# Fitting a nanobody to UPF0102 protein A2Z12_06245

The target is UPF0102 protein A2Z12_06245, or possibly one domain of it, from an unclassified member of the Actinomycetota.

Target sequence: MQASRRHLGAVGESVALGFLSRRGARLVARNLACPCGEIDLLVSVDGLLVAVEVKTRVGGDPADQFTVAKQRAMREAAASLHPRPDRVDLVTVRFDRSGATMRWIRSVL

Starting nanobody: QVQLQESGGGLVQPGGSLTLSCAASGYTFSDYSMGWFRQAPGKENEGVAAINPSGGITTYADSVKGRFTISRDNAKDTVYLRMNSLKPEDTAIYYCASSRRDFTLRREPDYWGQGTQVTVSS

Here is the predicted structure of the unmutated complex.
């Protein structure tokens, strides 16, 4: 089941990147493994450098996976980057029978 | 075959400086992130610094922030770690590492170097 979750997460990140790109974002880096955490996507949009957490789920609300512990790790990871991101956003990707539903939640931290 | 070879380690006094180099071969270096890891005696492997393929984004462990600088020269297929204000706690074997994706201080890198010893002692 771990391999299935990795595939789902990788697909979700690619879908999220496509969604962000259509909204003017340009990919700067992805899968940044920092000492205290990981940043899924780093994009440039509206003149800002934005760290993006991607949460993907089949069925239920993916935002439920953005726990307090994850938020703290994300804040520390973003603070460790040079240059430092201007903002941290959340993109949720919800898969169901009809496809994927994306939600872009700006400034979650 | 991919090879990563570190150099520049040695013995240095506290407060001193060293620059480590890691020469890469056998792959398209500019497509890979690079990182430095270290392992002190009796301790687990620790991510020290990482740099993305283009060199525009870096990250550092809290223990070395402000003292260490990672950089890369994609024309020479080489990554560097400039270490200033060295402390006895920095004594370790330092490893260069390479990953196809952007840098991974917490993930298993694709390739590891052989390591170079840095000893900080009076």
């Amino acid at each position: 089941m771990q391999a299935s979750r990795r595939h789902l997460g990788a697909v979700g990140e690619s879908v999220a990147l496509g969604f962000l790109s259509r909204r003017g974002a340009r990919l700067v880096a992805r899968n940044l493994a920092c000492p205290c955490g990981e940043i899924d996507l780093l994009v440039s949009v509206d003149g800002l450098l934005v760290a993006v957490e991607v949460k993907t789920r089949v069925g239920g609300d993916p935002a439920d996976q953005f726990t307090v512990a994850k938020q703290r790790a994300m804040r520390e990871a973003a603070a460790s980057l040079h240059p430092r991101p201007d903002r941290v956003d959340l993109v949720t990707v919800r898969f169901d029978r009809s496809g994927a539903t994306m939600r872009w939640i700006r400034s979650v931290l | 075959q991919v090879q990563l070879q570190e150099s520049g380690g040695g013995l240095v006094q506290p407060g001193g400086s060293l620059t480590l180099s890691c020469a890469a071969s056998g792959y398209t270096f500019s497509d890979y992130s690079m990182g430095w890891f270290r392992q002190a005696p009796g301790k687990e492997n620790e991510g020290v610094a990482a740099i993305n393929p283009s060199g525009g984004i870096t990250t550092y462990a809290d223990s070395v922030k402000g003292r260490f600088t990672i950089s890369r020269d994609n024309a020479k297929d080489t990554v560097y770690l400039r270490m200033n204000s060295l402390k006895p706690e920095d004594t370790a074997i330092y490893y260069c590492a390479s990953s196809r994706r952007d840098f991974t201080l917490r993930r298993e890198p694709d390739y590891w170097g052989q390591g170079t010893q840095v000893t900080v002692s009076s």

The target's site combines hydrophobic side chains (V28, L32, P35, L42, L81, P83), accessible backbone at A33, S80 and H82, and the acidic E38. The binder meets it mainly through its CDR2 and CDR3 loops. Numbering is sequential along each chain, without an antibody scheme.

Each round mutates the working design, the best binder so far. Every structure and every gain, loss or tie is computed rather than measured.

## CDR2 and CDR3 across the site

Binder F103 rests on target L32 and L81, while binder L105 touches target P35 and shares a backbone hydrogen bond with A33. Does F103Q/L105I make a better binder?

No, it is predicted to be poorer, with no reliable placement on the target. Polar glutamine may suit the leucine patch badly, or isoleucine's branching may strain the backbone pairing.

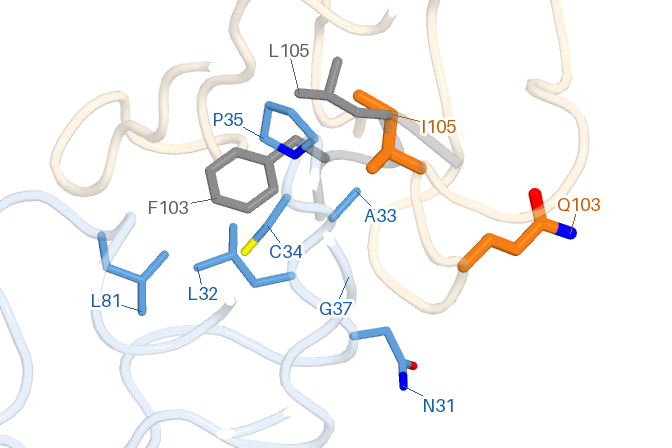
F103Q/L105I near target L32, A33, P35 and L81, with old side chains gray, new ones orange and target residues blue. In every panel, a dashed line is a polar contact in that particular model; the description keeps to bonds found in a majority of the models.

Binder G56 grazes target H82 and P83, and binder P109 has no lasting contact. Is G56N/P109M one to keep, one to cut, or a toss-up?

A toss-up: predicted binding is flat, so the working design stays. Neither replacement engages the target further, which may explain the tie, although binder R106 now also leans on target E38.

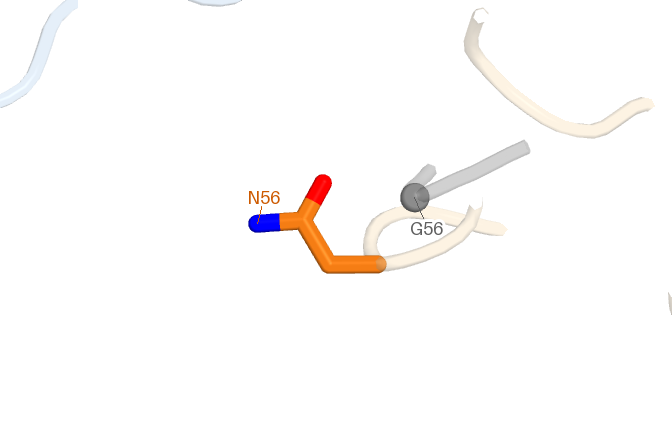
G56N, with no target residue near enough to draw.

Binder T59 touches target C34 and P35 and hydrogen-bonds to S80; binder L105 meets target A33 and P35. With T59L/L105A, would binding stay the same?

No, it is predicted to fall sharply, leaving the pose uncertain. Leucine lacks threonine's hydroxyl and alanine offers the proline less surface, so either could be responsible.

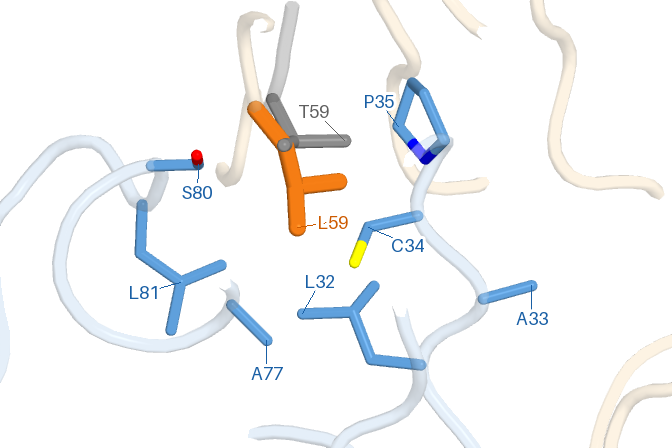
T59L near target C34, P35 and S80.

Binder I57 sits against target V28, L42 and P83, and binder R106 against target C34 and P35. Is the I57L/R106S version better?

No, the two are modelled as on par, and the mutations are dropped. L57 shifts onto target L32, L42 and L81, while S106 only brushes target A33. Leucine seems to trade one hydrophobic fit for another.

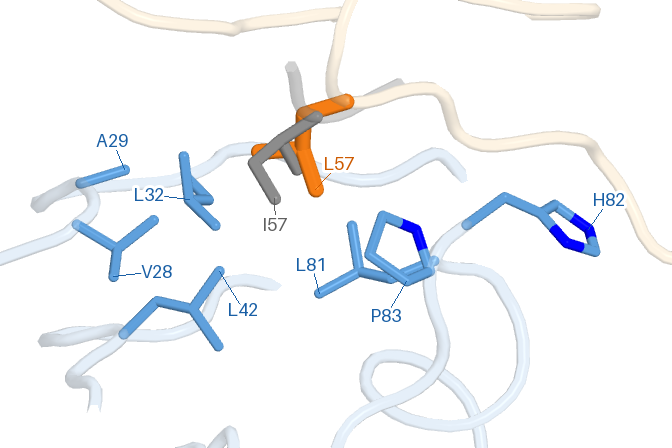
I57L among target V28, L32, L42, L81 and P83.

G56S/I57Y replaces the glycine skimming target H82 and P83 and the isoleucine on target V28, L42 and P83. What is the call?

Cut; predicted binding worsens greatly. No dependable pose emerges, but tyrosine may be too bulky or polar for a spot that accepts isoleucine and leucine.

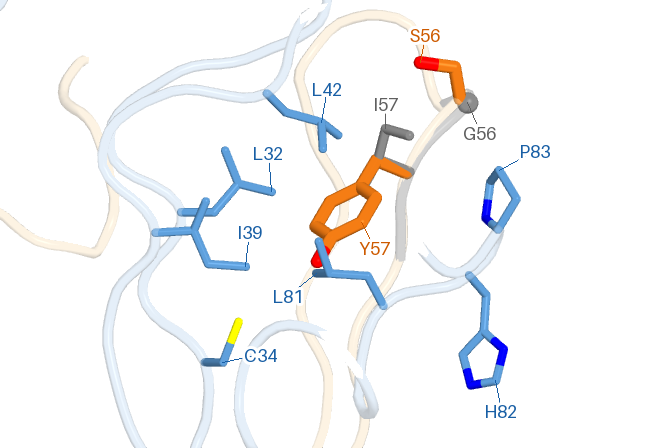
G56S/I57Y laid onto the earlier pose, near target L42, L81, H82 and P83.

## CDR3 along the target's R30 to E38 stretch

Binder D102 lies against target R30, and binder R106 against target C34 and P35. Would D102Y/R106N leave binding unchanged?

No, a large drop is predicted, with no settled pose. Since R106 was replaced without evident cost alongside I57L, losing a small acid beside the target's arginine is a plausible but unproven cause.

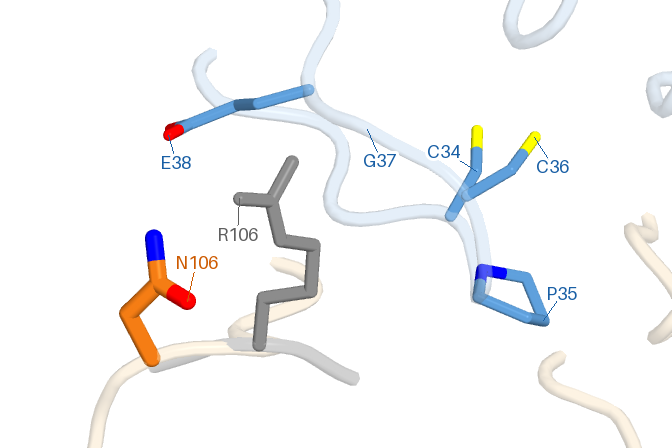
R106N near target C34, P35 and E38.

D102T/L105T puts threonines where the binder touches target R30 and target A33 and P35. Is this a better binder?

No, it is expected to be poorer, and its placement is unclear. Removing the charge at 102 or shrinking the hydrophobic surface at 105 could each loosen the loop's hold.

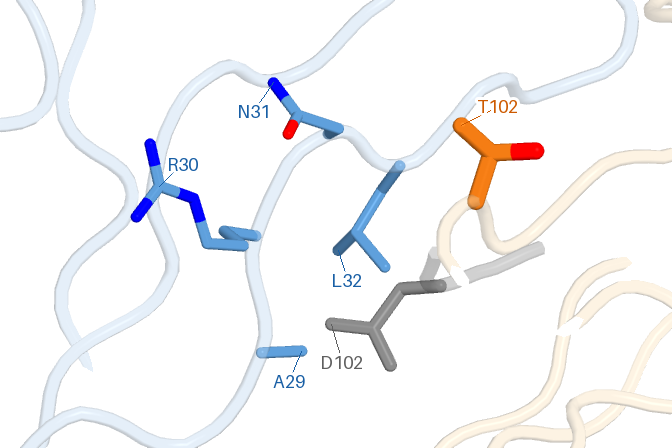
D102T beside target A29, R30, N31 and L32.

Binder R101 has no steady partner, while its neighbor D102 contacts target R30. Should R101G/D102Y stay or go, or does it hardly matter?

It goes; computed binding is far worse, and no pose is trustworthy. Both variants with D102Y fare very badly, though here glycine may also make the loop too flexible.

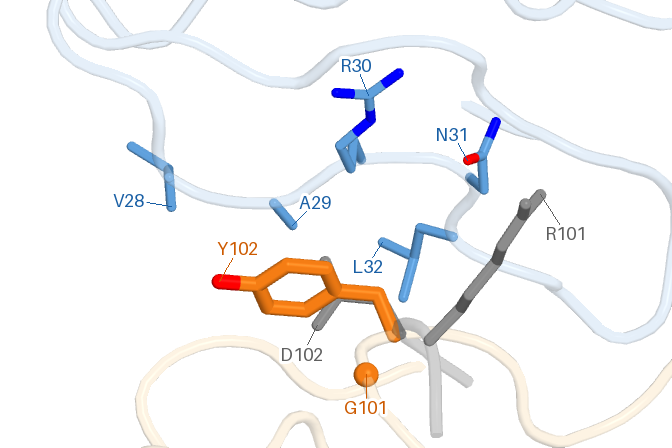
R101G/D102Y beside target V28 through L32.

D102S/R106H alters the binder's contacts with target R30 and with target C34 and P35. Would binding hold level?

No, it is predicted to decrease, without a clear pose. Tyrosine, threonine and serine all remove the charge at 102, hinting that aspartate matters, although none is tested alone.

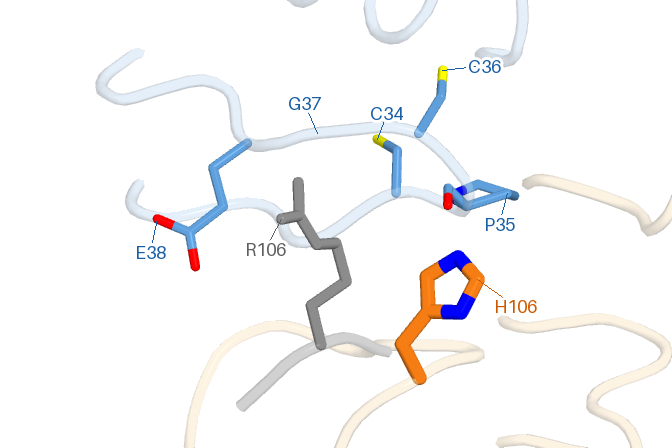
R106H near target C34, P35 and E38.

## The hydrophobic surface and neighboring backbone

Binder G56 scarcely reaches target H82 and P83, whereas binder F103 covers target L32 and L81. Does G56N/F103P improve on the working design?

No, predicted binding is weaker and the pose unresolved. G56N appeared harmless earlier, so suspicion falls on proline, which constrains the backbone and cannot donate a hydrogen bond.

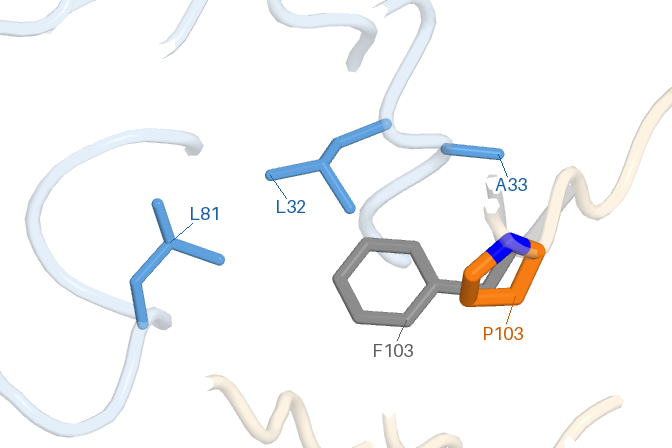
F103P near target L32, A33 and L81.

Binder G56 lies at the fringe of target H82 and P83, and binder T58 pairs its backbone with that of H82. Is G56F/T58S a keep, a cut or a tie?

Keep; predicted binding improves, and this becomes the working design. F56 spreads over target V28, L49 and P83, taking over the V28 contact from binder I57. S58 retains the pairing and adds a hydrogen bond to target H82's backbone, while binder Y60 pairs with target S80's backbone. Hydrophobic burial and hydrogen bonding may both contribute.

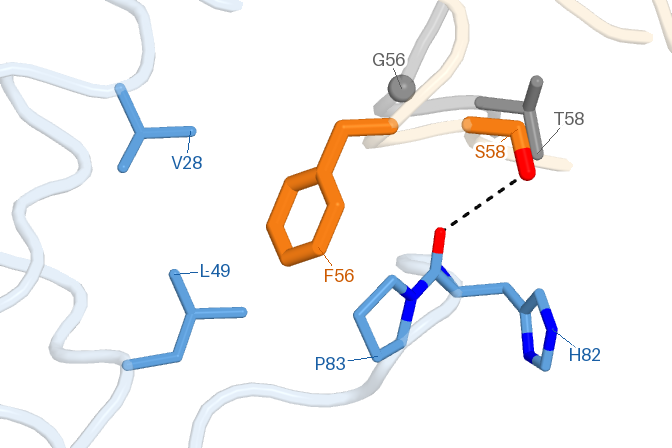
G56F/T58S with target V28, L49, H82 and P83.

Binder F103 contacts target L32 and L81, and binder P109 still has no steady partner. If F103L/P109M were the only difference, would binding remain the same?

No, it is predicted to rise greatly, and both mutations join the working design. L103 keeps target L32 and gains a backbone hydrogen bond with A33. Binder R101 now bonds to target N31's backbone, and binder R106 exchanges packing against target C34 and P35 for a salt bridge with E38. The gain comes despite binder T59 leaving target P35 and binder K65 nearing the like-charged target R84. The smaller leucine may let CDR3 settle along the strand, but methionine could also help by freeing the loop's base.

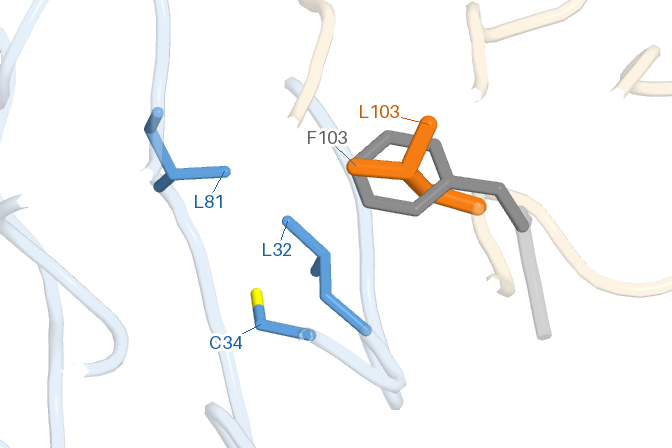
F103L with target L32, C34 and L81.

## The loops at target N31 and H82

Binder S58 hydrogen-bonds to the backbone of target H82, and binder R101 to that of target N31. Is the S58A/R101F version a better binder?

No, it is modelled as poorer. A58 keeps only the backbone pairing, F101 finds no steady contact, and binder R106 loses its salt bridge to target E38. Added packing against target C34, P35 and H82 apparently cannot replace these polar links.

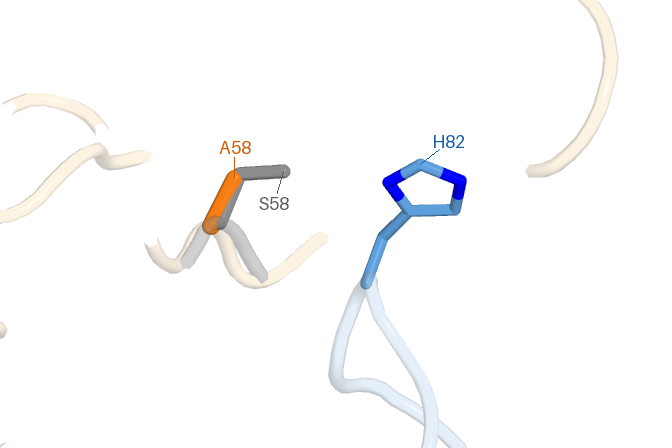
S58A beside target H82.

Binder S58 holds target H82, while binder L105 pairs with target A33 and rests on P35. What is the verdict on S58G/L105Y?

Cut; expected binding is much worse, with no convincing pose. Glycine loses the hydroxyl and tyrosine may crowd the proline. Every variant replacing L105 has lost ground, though always with a second mutation.

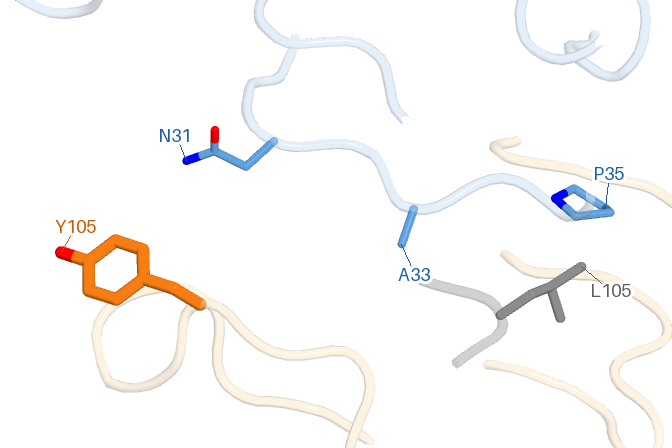
L105Y laid onto the earlier pose, near target N31, A33 and P35.

Binder N52 just reaches target V28, and binder I57 now nestles against target L42, L81 and P83. Would binding be the same with N52V/I57V?

No, a steep decline is predicted. V52 grazes target A29, and V57 loses target P83. Binder F56 also leaves target V28, and the added hydrogen bonds to target H82 and S80 disappear, suggesting that CDR2 as a whole sits less well.

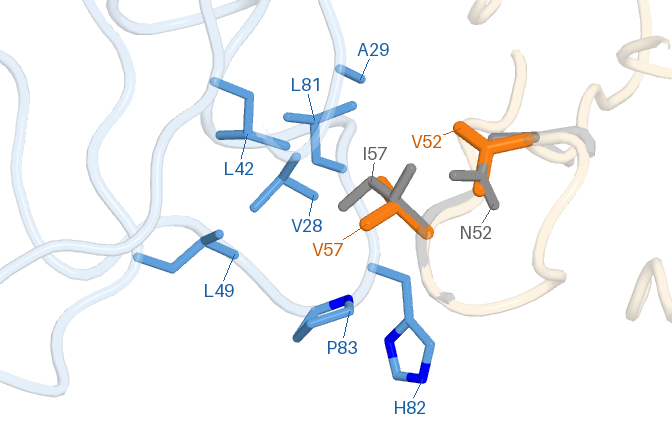
N52V/I57V among target V28, A29, L42, L81 and P83.

Binder S58 bonds to target H82; binder D102 now touches target A29 and bonds to R30's backbone. Does S58T/D102T bind better?

No, it is predicted to be far poorer. T58 keeps only the backbone pairing, T102 merely rests on target N31, and binder Y60 and K65 lose their bonds to target S80 and A79. Threonine's branched shape may fit either position poorly.

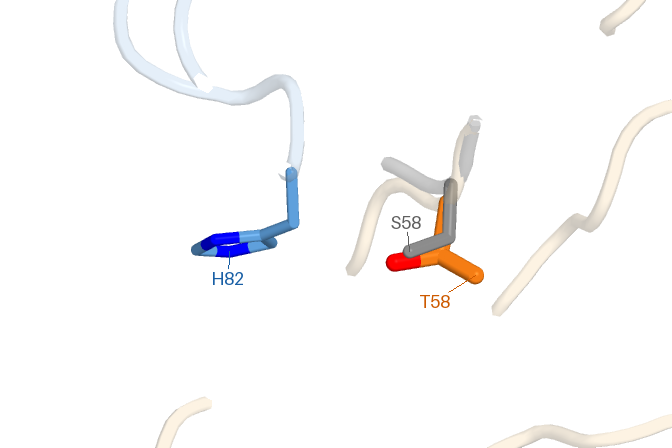
S58T beside target H82.

Binder F56 covers target V28, L49 and P83, and binder R101 bonds to target N31's backbone. Is F56M/R101L worth keeping, best cut, or neutral?

Cut; computed binding worsens greatly. M56 only skims target H82 and P83, L101 has no stable contact, and binder I57 shifts from target L81 to V28. Losing the broad ring and losing arginine's hydrogen bond could both matter.

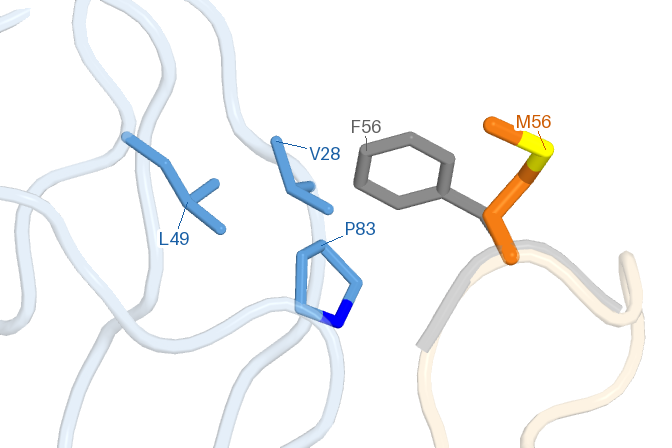
F56M near target V28, L49 and P83.

## The whole interface

The best design carries G56F/T58S/F103L/P109M. It is predicted to bind far better than the start, with a confidently modelled interface.

Final sequence: QVQLQESGGGLVQPGGSLTLSCAASGYTFSDYSMGWFRQAPGKENEGVAAINPSGFISTYADSVKGRFTISRDNAKDTVYLRMNSLKPEDTAIYYCASSRRDLTLRREMDYWGQGTQVTVSS

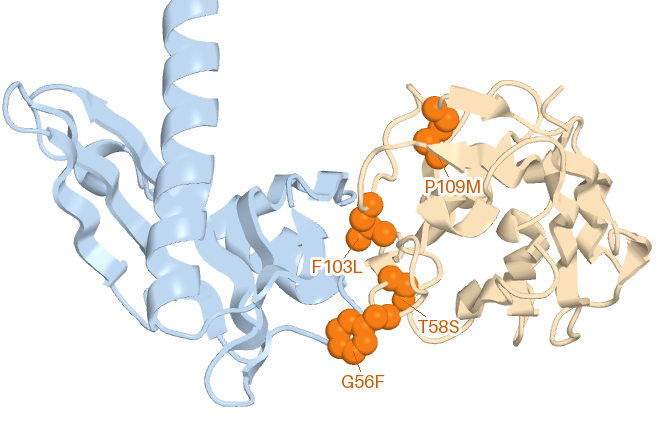
The final complex, with the target pale blue, the binder pale orange and the side chains changed by G56F/T58S/F103L/P109M as orange spheres.

In CDR2, the predictions favor an aromatic ring at 56 over target V28, L49 and P83, and isoleucine at 57 against target L42, L81 and P83, with leucine tolerated in the starting background. Small hydroxyl side chains, S58 and T59, suit target H82 and S80, supported by the backbone of framework Y60.

In CDR3, they favor leucines at 103 and 105, which cover target L32 and P35 while pairing with A33's backbone. Around them, binder R101 and D102 bond to the backbone of target N31 and R30, and binder R106 meets target E38.

They disfavor tyrosine at 57, 102 or 105, glutamine or proline at 103, and the tested replacements of D102 and L105 generally. Because the mutations come in pairs, these single-position preferences remain inferences.